Designing a minibinder for a viral deoxynucleoside-5'-monophosphatase

The target, deoxynucleoside-5'-monophosphatase: MKQSIFHLFDLDGTVIDSFHRVKPCLKEGGDLDLAKYRREACSHEKVMKDELLPLVEHMRALIASGEQVGICTARHMSKSDYVFLRQHGVRTPFIASRDRIHKFFPAEMVRAICNSGDAAYKAAWLQMLKATRPESTIHLYDDHLGVLEAAKALGVVTFNATVLNEQLDKAYALGLAEGAAQAEQEAWEQEESLTDAEMFDGVFPDDHEALTFGAIMQSE

The starting binder, 87 residues long: MKKKKKNREKLRFLERFKENLEQQKERLEKAREEREKKGDDKDANKNLDDILSLLKKMIKVVEKLIKKYKAKKDDDDDDDDEEEEED

In silico complex, binder last:
């Protein structure tokens, strides 16, 4: 039996750098002032100024190749977040986010999941994904060590996004030096036209409702 | 008739979900036990405890839902759905 892989990406610290709007909301101890963050950091203008991390190119490549790709984020996402994802070609069919718990889990679970820390919160999503996609091996990309540890305990294959982004930054710097030399060589030897990489068409269905707990249980 | 087929599918999914949750609970309990044997890692044990606590709540919810859909099945004495297969 051929095993399928479901590639699951965190956003902040994994493929998106949102520190510009997080930093003003940090307390002296380094913890996030959540009330301030909700009031001041989540406007359309600020969300659209988020930057992409190098790992996003791997995510885009997986999407372009037709792999199963999804998002698992601790964000409570708004329209601006979905617009940002679409504009950058990383809006996937499956998005696990705090604003979507009620769509995927029974109402009786929602409060317990909402009140959980990030590791337990993401573990709940991983367990839901395992139940709805039992033949898939989950590959999780995340920068949060507690989340990665929880995922490993659940039998998920994990990738530390901090390490990967650091390695990609180094490889990119090396590749720019090597790519410049290679581009000069290729211009001399080859006539292949450059193919413009279009941004991935981010027009996906919002959810894959037929495969979620909520869609299954609410399909009356 | 469609409703009977949907209720049976819901019950089957719920039972699979419960089985997955219980399997993961067993794995996490073993992992926590092994960390206790190796020594005290306070932060890692807290994460596992939080996950186990949530998992136990989720299992109870799924068990309640299974009972609900079994009660609906028992109330539908005539379970004749073989002619409505749409493959």
């Amino acid at each position: 039996m051929k095993q399928s892989i479901f590639h699951l990406f965190d956003l902040d610290g994994t493929v998106i750098d949102s520190f510009h709007r997080v930093k003003p909301c940090l307390k002296e101890g380094g913890d996030l002032d959540l009330a301030k963050y909700r009031r001041e950091a989540c406007s359309h203008e600020k969300v659209m100024k988020d930057e992409l991390l190098p790992l996003v190119e791997h995510m885009r490549a997986l999407i372009a190749s037709g792999e199963q790709v999804g998002i698992c984020t601790a964000r409570h996402m708004s329209k601006s977040d979905y617009v940002f994802l679409r504009q950058h070609g990383v809006r996937t069919p499956f998005i696990a986010s705090r604003d979507r718990i009620h769509k995927f889990f029974p109402a009786e679970m929602v409060r317990a999941i909402c009140n959980s820390g990030d590791a337990a919160y993401k573990a709940a999503w991983l367990q839901m994904l395992k139940a709805t996609r039992p033949e898939s091996t989950i590959h999780l990309y995340d920068d949060h060590l507690g989340v990665l540890e929880a995922a490993k305990a659940l039998g998920v294959v994990t990738f530390n996004a901090t390490v990967l982004n650091e390695q990609l930054d180094k490889a990119y710097a090396l590749g720019l030096a090597e790519g410049a030399a290679q581009a000069e060589q290729e211009a001399w030897e080859q006539e292949e036209s450059l193919t413009d990489a279009e941004m991935f068409d981010g027009v996906f269905p919002d959810d894959h409702e037929a495969l979620t707990f909520g869609a299954i249980m609410q399909s009356e | 008739m469609k409703k009977k087929k949907k209720n049976r599918e819901k019950l089957r999914f719920l039972e699979r979900f419960k089985e997955n949750l219980e399997q993961q609970k067993e794995r996490l309990e073993k992992a926590r036990e092994e960390r206790e044997k190796k020594g005290d890692d306070k932060d890692a044990n807290k994460n596992l405890d939080d996950i186990l606590s949530l998992l136990k709540k989720m299992i109870k919810v799924v068990e309640k839902l299974i009972k609900k859909y079994k009660a609906k099945k028992d109330d539908d004495d005539d379970d004749d759905d073989e002619e409505e297969e749409e493959d």

The binder lays two helices across a mostly helical, alanine-rich surface of the target, formed by residues between F105 and T132 and between H144 and G155. All structures and binding effects here are computed, not measured, and reflect how a prediction model judges the interface. Each step mutates the parent, the best design so far, and is compared with it. Mutations are always in the binder.

1. What does Q24->G + L55->F + V61->I do to the starting design? Prediction: It binds far more tightly and becomes the parent. L55 touched the target's Q127; F55 also reaches A123 and L154. G24 gives up glutamine's contact with K130 and only grazes L154, perhaps leaving room for the ring. I61 keeps valine's partners, E108 and M109. Better nonpolar packing is a plausible cause, but no mutation is tested alone.

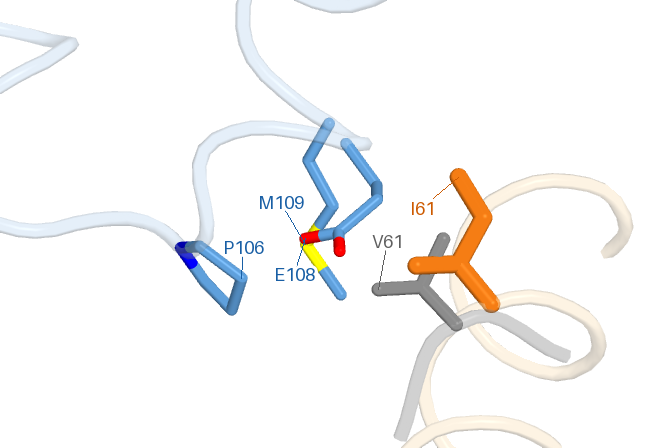
V61->I beside the target's P106, E108 and M109, with the old side chain gray, the new one orange and target residues blue. These views use one predicted model apiece and draw its polar contacts as dashes; a bond that most other predictions lack is treated as absent in the text.

2. How does R16->L + I51->W + F55->L compare? Prediction: It scores far below the parent. L16 loses a hydrogen bond to the backbone of the target's A131, and L55 gives up A123 and L154. W51 spreads onto Q127, A150, A153 and L154, partly covering the ring's former ground. Tryptophan may be too bulky here, or a poor substitute for F55.

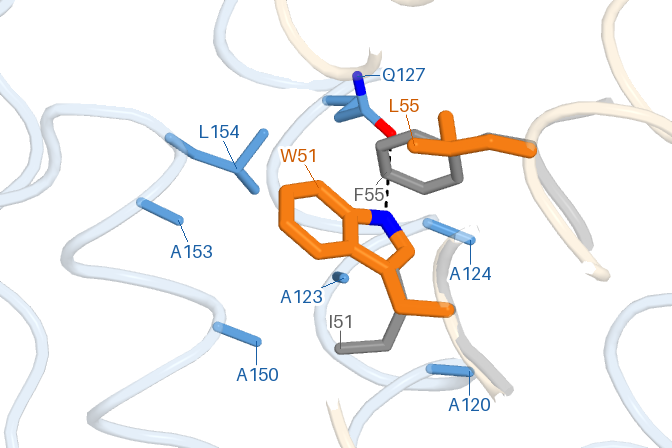
I51->W and F55->L among target residues including A120, A123, Q127 and L154.

3. What comes of F13->T + L54->Q + L65->Y? Prediction: Computed binding holds about steady, so the parent stays. T13 still meets the target's A131 and T132, and Y65 still meets P106. Q54 loses A112 but hydrogen-bonds to S116 and the backbone of A120, which may offset the lost nonpolar contact.

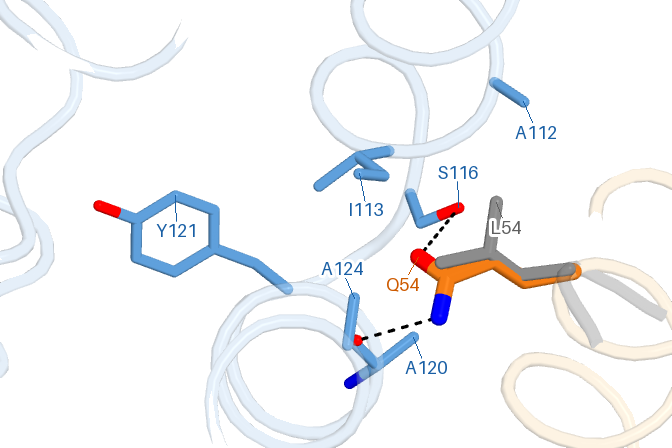
L54->Q near the target's A112, I113, S116 and A120.

4. What is the effect of R27->K + R35->L? Prediction: The design ranks about level with the parent and is not kept. K27 still touches the target's L154 but loses the hydrogen bond to its backbone, while L35 loses the salt bridge to E149. Neither polar link appears essential, though moving a positive charge away from K130 could compensate.

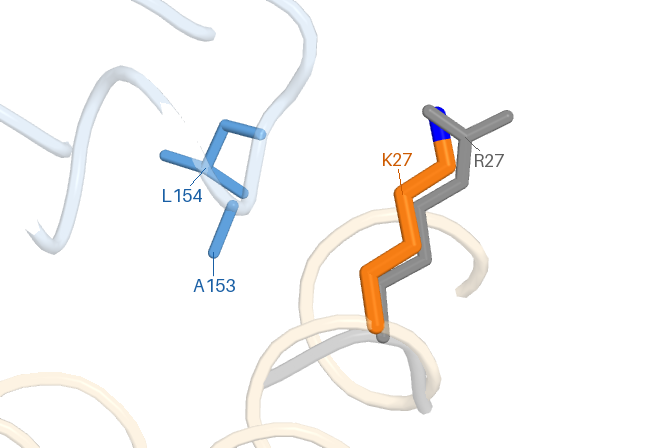
R27->K by the target's A153 and L154, with the old binder overlaid on the new pose.

5. How does N20->H + L28->H + M58->Q fare? Prediction: It binds more weakly. H20 adds contacts with the target's K130 and A131, and H28 hydrogen-bonds to the backbone of A150. However, M58 nestled among F105, M109 and A124, and Q58 keeps only M109. A polar amide in that greasy hollow is a likely cost.

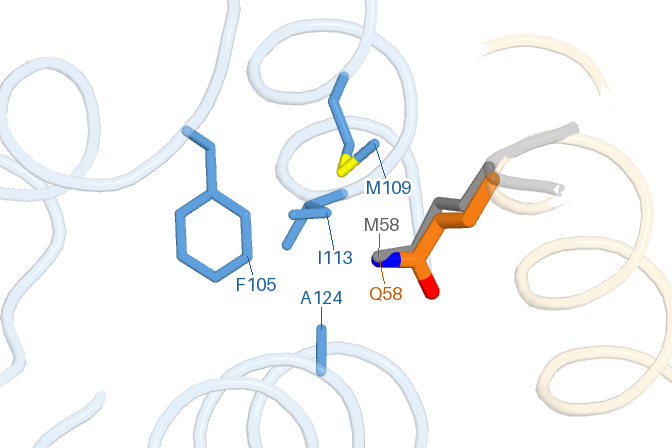
M58->Q near the target's F105, M109, I113 and A124, with the old binder overlaid on the new pose.

6. What happens with F17->Y + D50->Y + L54->V? Prediction: Binding is about unchanged, and the parent remains. Y17 keeps most of phenylalanine's contacts and hydrogen-bonds to the backbone of the target's A124. Y50 settles against S116 and A120, while the shorter V54 loses A112 and I113. Gains and losses may cancel.

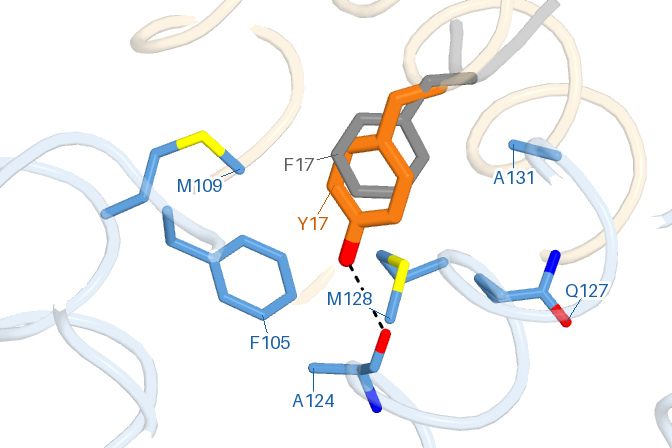
F17->Y among the target's F105, M109, A124, Q127, M128 and A131.

7. Where does F13->V + N47->D + I51->T rank? Prediction: About even with the parent, which stays. V13 leaves the target's A131 and T132 for F213, and D47 adds G146 to its A119 contact. T51 loses A119 and A123 but hydrogen-bonds to the backbone of A120, so a small polar residue seems acceptable there.

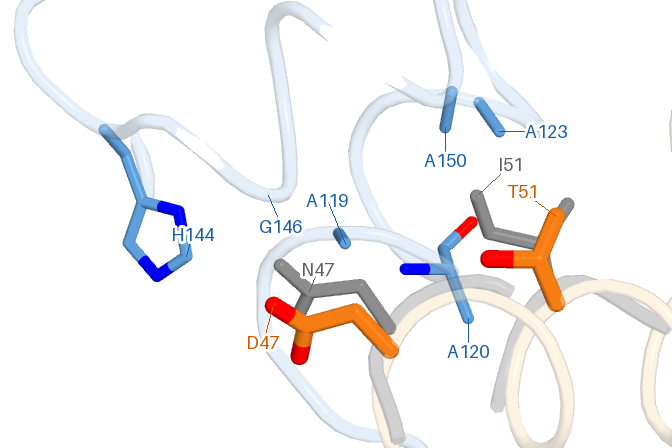
I51->T and N47->D near the target's A119, A120, A123 and G146, with the old binder overlaid on the new pose.

8. What about R35->L + I51->T + V62->A? Prediction: Computed binding hardly moves, and nothing is carried forward. The salt bridge to the target's E149 disappears, T51 touches only A120, and A62 draws back from M109. The parent's side chains at these positions seem to contribute little.

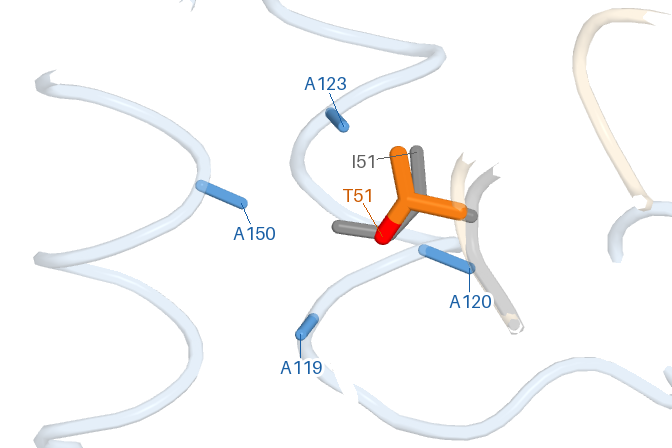
I51->T facing the target's A119, A120, A123 and A150, with the old binder overlaid on the new pose.

9. What does N20->L + A44->V do? Prediction: Computed binding goes up, and this becomes the parent. L20 retains a backbone hydrogen bond to the target's Q127 and adds K130 and A131. A44 only brushed E149, whereas V44 rests against L145, G146 and E149. Nearby, the binder's L28 and L48 gain A150. Both mutations plausibly extend the buried surface, but their shares cannot be separated.

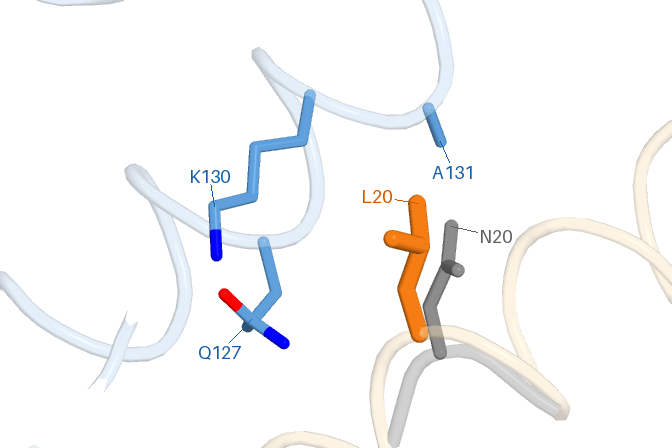
N20->L beside the target's Q127, K130 and A131, with the old binder overlaid on the new pose.

10. How does F17->L + D76->V compare? Prediction: It scores about the same and is set aside. L17 holds the target's Q127, M128 and A131 but falls short of F105 and M109, suggesting that the ring's full reach is optional. Position 76 has no lasting target contact either way.

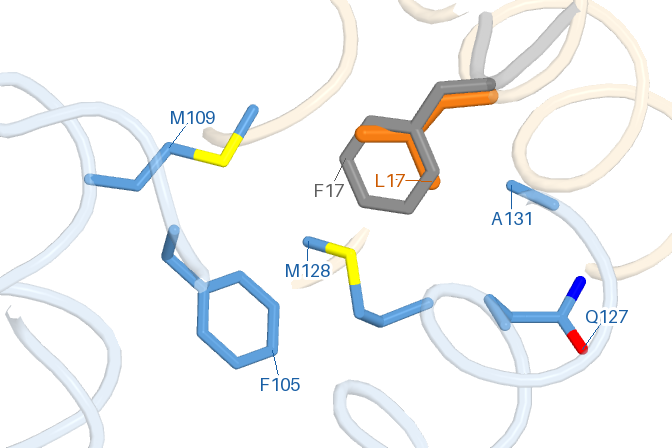
F17->L with the target's F105, M109, Q127, M128 and A131.

11. What follows from N47->D + L48->I + I51->V? Prediction: It binds about as well as the parent, which stays. D47 keeps the target's A119 and G146, and V51 keeps A119, A120 and A123. I48 loses leucine's contact with A150, apparently at little cost.

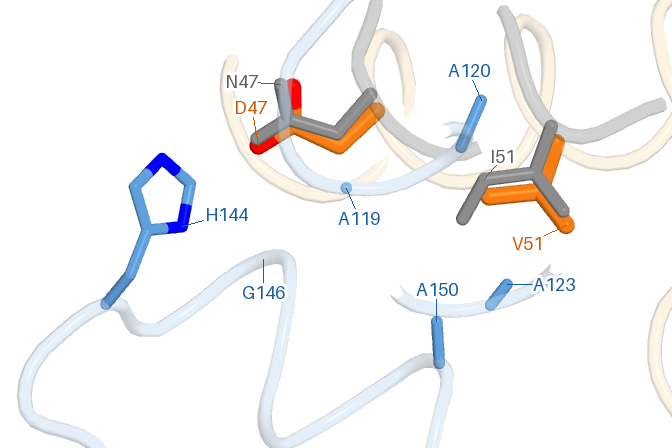
I51->V and N47->D near the target's A119, A120, A123 and G146.

12. What is the result of I51->V + V62->A? Prediction: The ranking is essentially unchanged, as is the parent. Valine covers the same target alanines as isoleucine, and position 62 only skims M109 before and after. Trimming these side chains probably removes little useful surface.

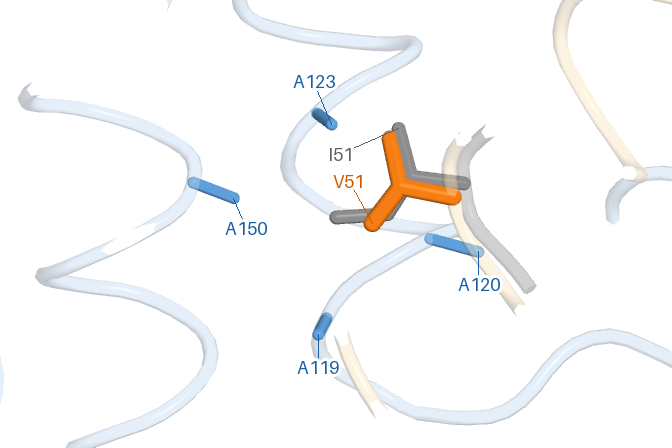
I51->V opposite the target's A119, A120, A123 and A150.

13. How does N7->I + K10->I fare? Prediction: Computed binding stays level, so neither is kept. Both original residues lie off the interface. I7 remains so, while I10 picks up the target's I216, a contact outside the main site that brings no evident benefit.

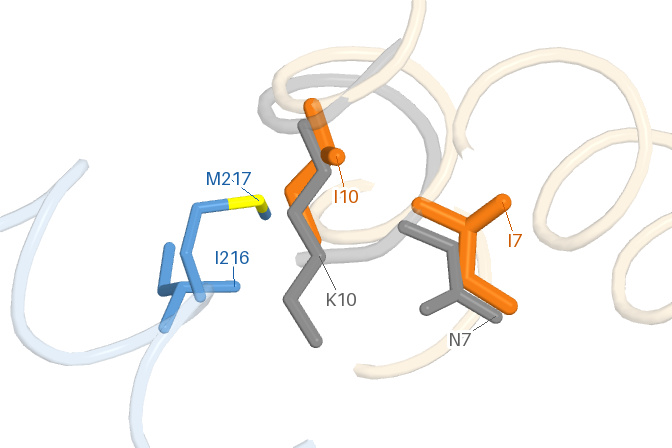
K10->I and N7->I with the target's I216 and M217.

14. What comes of K5->R + E15->N? Prediction: It ranks alongside the parent without replacing it. Neither position in the first helix holds a stable target contact, before or after, which probably explains the indifference.

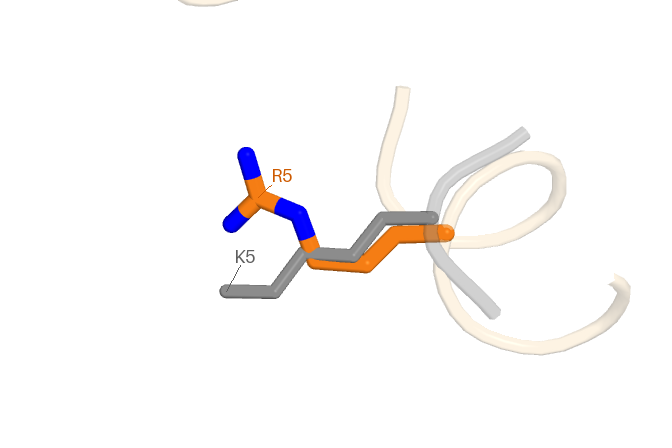
K5->R, with no target residue close enough to draw.

15. What happens with K3->R + I51->V? Prediction: Binding is much the same, and the parent stands. R3, like the lysine, makes no lasting contact. V51 again sits on the target's A119, A120 and A123, so isoleucine's extra carbon seems dispensable.

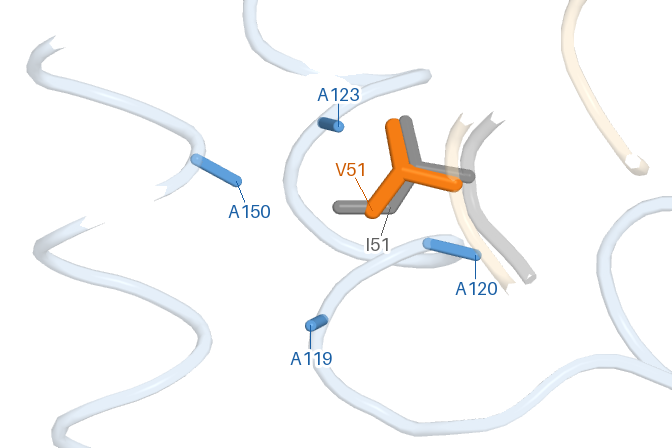
I51->V against the target's A119, A120 and A123.

16. Where does R27->Y + V44->F + M58->Y rank? Prediction: Far lower than the parent. Y27 gains a firmer contact with the target's L154, but F44 loses L145 and G146, and Y58 loses F105. The binder's F17, L28 and N47 also shed contacts. Rigid rings may fit poorly where valine and flexible methionine sat, disturbing both helices, though no single culprit is isolated.

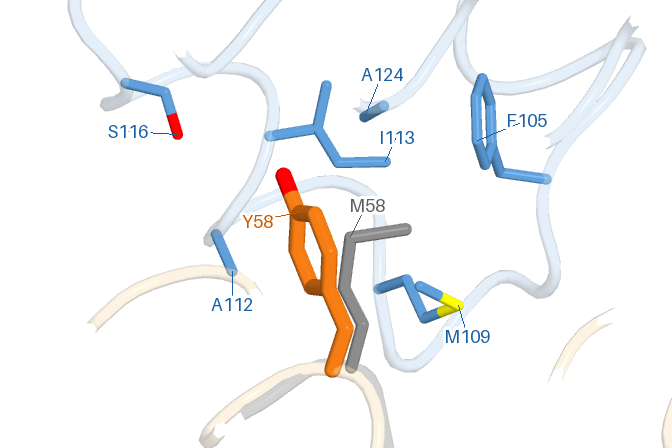
M58->Y among target residues including F105, M109, I113 and A124.

17. What is the effect of F17->Y + R35->E + K68->A? Prediction: Computed binding goes down. Y17 trades the target's M109 for a hydrogen bond to the backbone of A124, and position 68 stays out of contact. E35 loses the E149 salt bridge, and the binder's V44 slips off L145 and G146. Since Y17 and loss of that bridge were tolerated in earlier combinations, repulsion between E35 and E149 is a reasonable suspect.

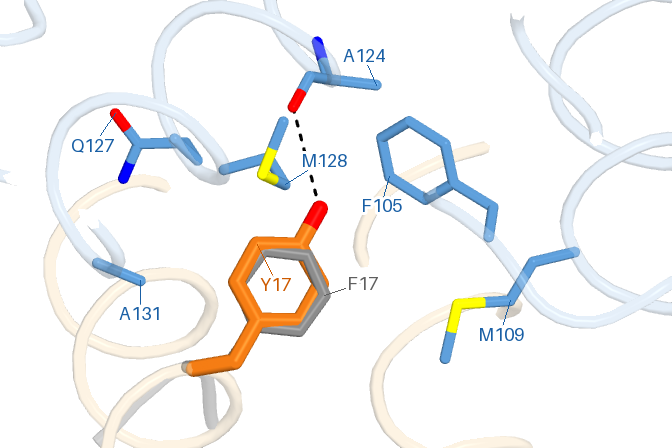
F17->Y near the target's F105, M109, A124, Q127, M128 and A131.

18. What does K10->I + R27->D + I51->V do? Prediction: It scores on a par with the parent, which is retained. I10 finds no stable partner this time, and V51 keeps its target alanines. Position 27 only grazes the target as arginine or aspartate, which may be why reversing its charge matters little.

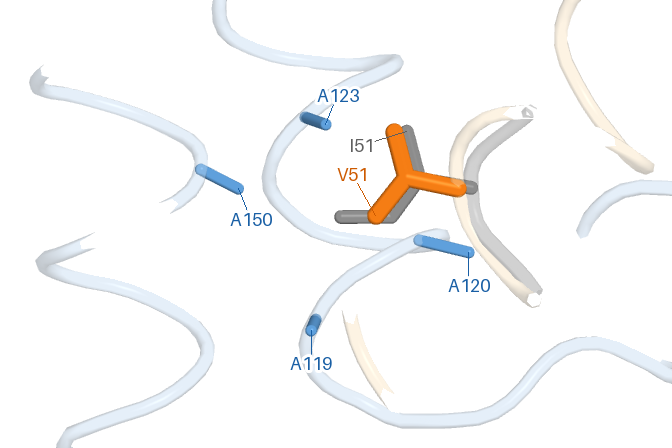
I51->V beside the target's A119, A120, A123 and A150.

The best design is the one from step 9, carrying Q24->G + L55->F + V61->I + N20->L + A44->V. It is predicted to bind far better than the start, with a confidently modelled interface.

Its sequence: MKKKKKNREKLRFLERFKELLEQGKERLEKAREEREKKGDDKDVNKNLDDILSLFKKMIKIVEKLIKKYKAKKDDDDDDDDEEEEED

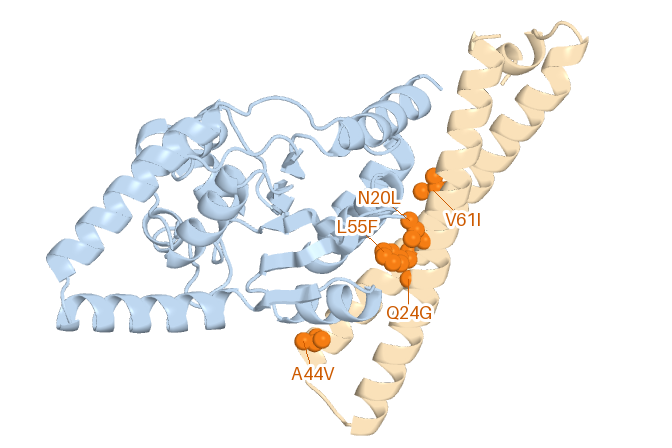
The final complex, with the target pale blue, the binder pale orange and side chains that differ from the start as orange spheres.

What does this target want from a binder? The predictions favor a broad, well-fitted nonpolar face. On the binder's second helix, that means F55 against the target's A123, Q127 and L154, with tiny G24 on the first helix; flexible M58 among F105, M109, I113 and A124; I61 by E108 and M109; and compact V44 at L145, G146 and E149. On the first helix, they favor L20 against K130 and A131, L28 by A150 and L154, and a sizeable hydrophobic residue at 17 over M128.

Binder position 51 accepts isoleucine, valine or threonine, and positions 13, 47 and 54 also tolerate changes. Substitutions away from the interface bring no predicted gain. The predictions argue against tryptophan at 51 paired with loss of F55, glutamine or tyrosine at 58, phenylalanine at 44, and an acid at 35 near the target's E149. Each of these warnings is inferred from mutations made together.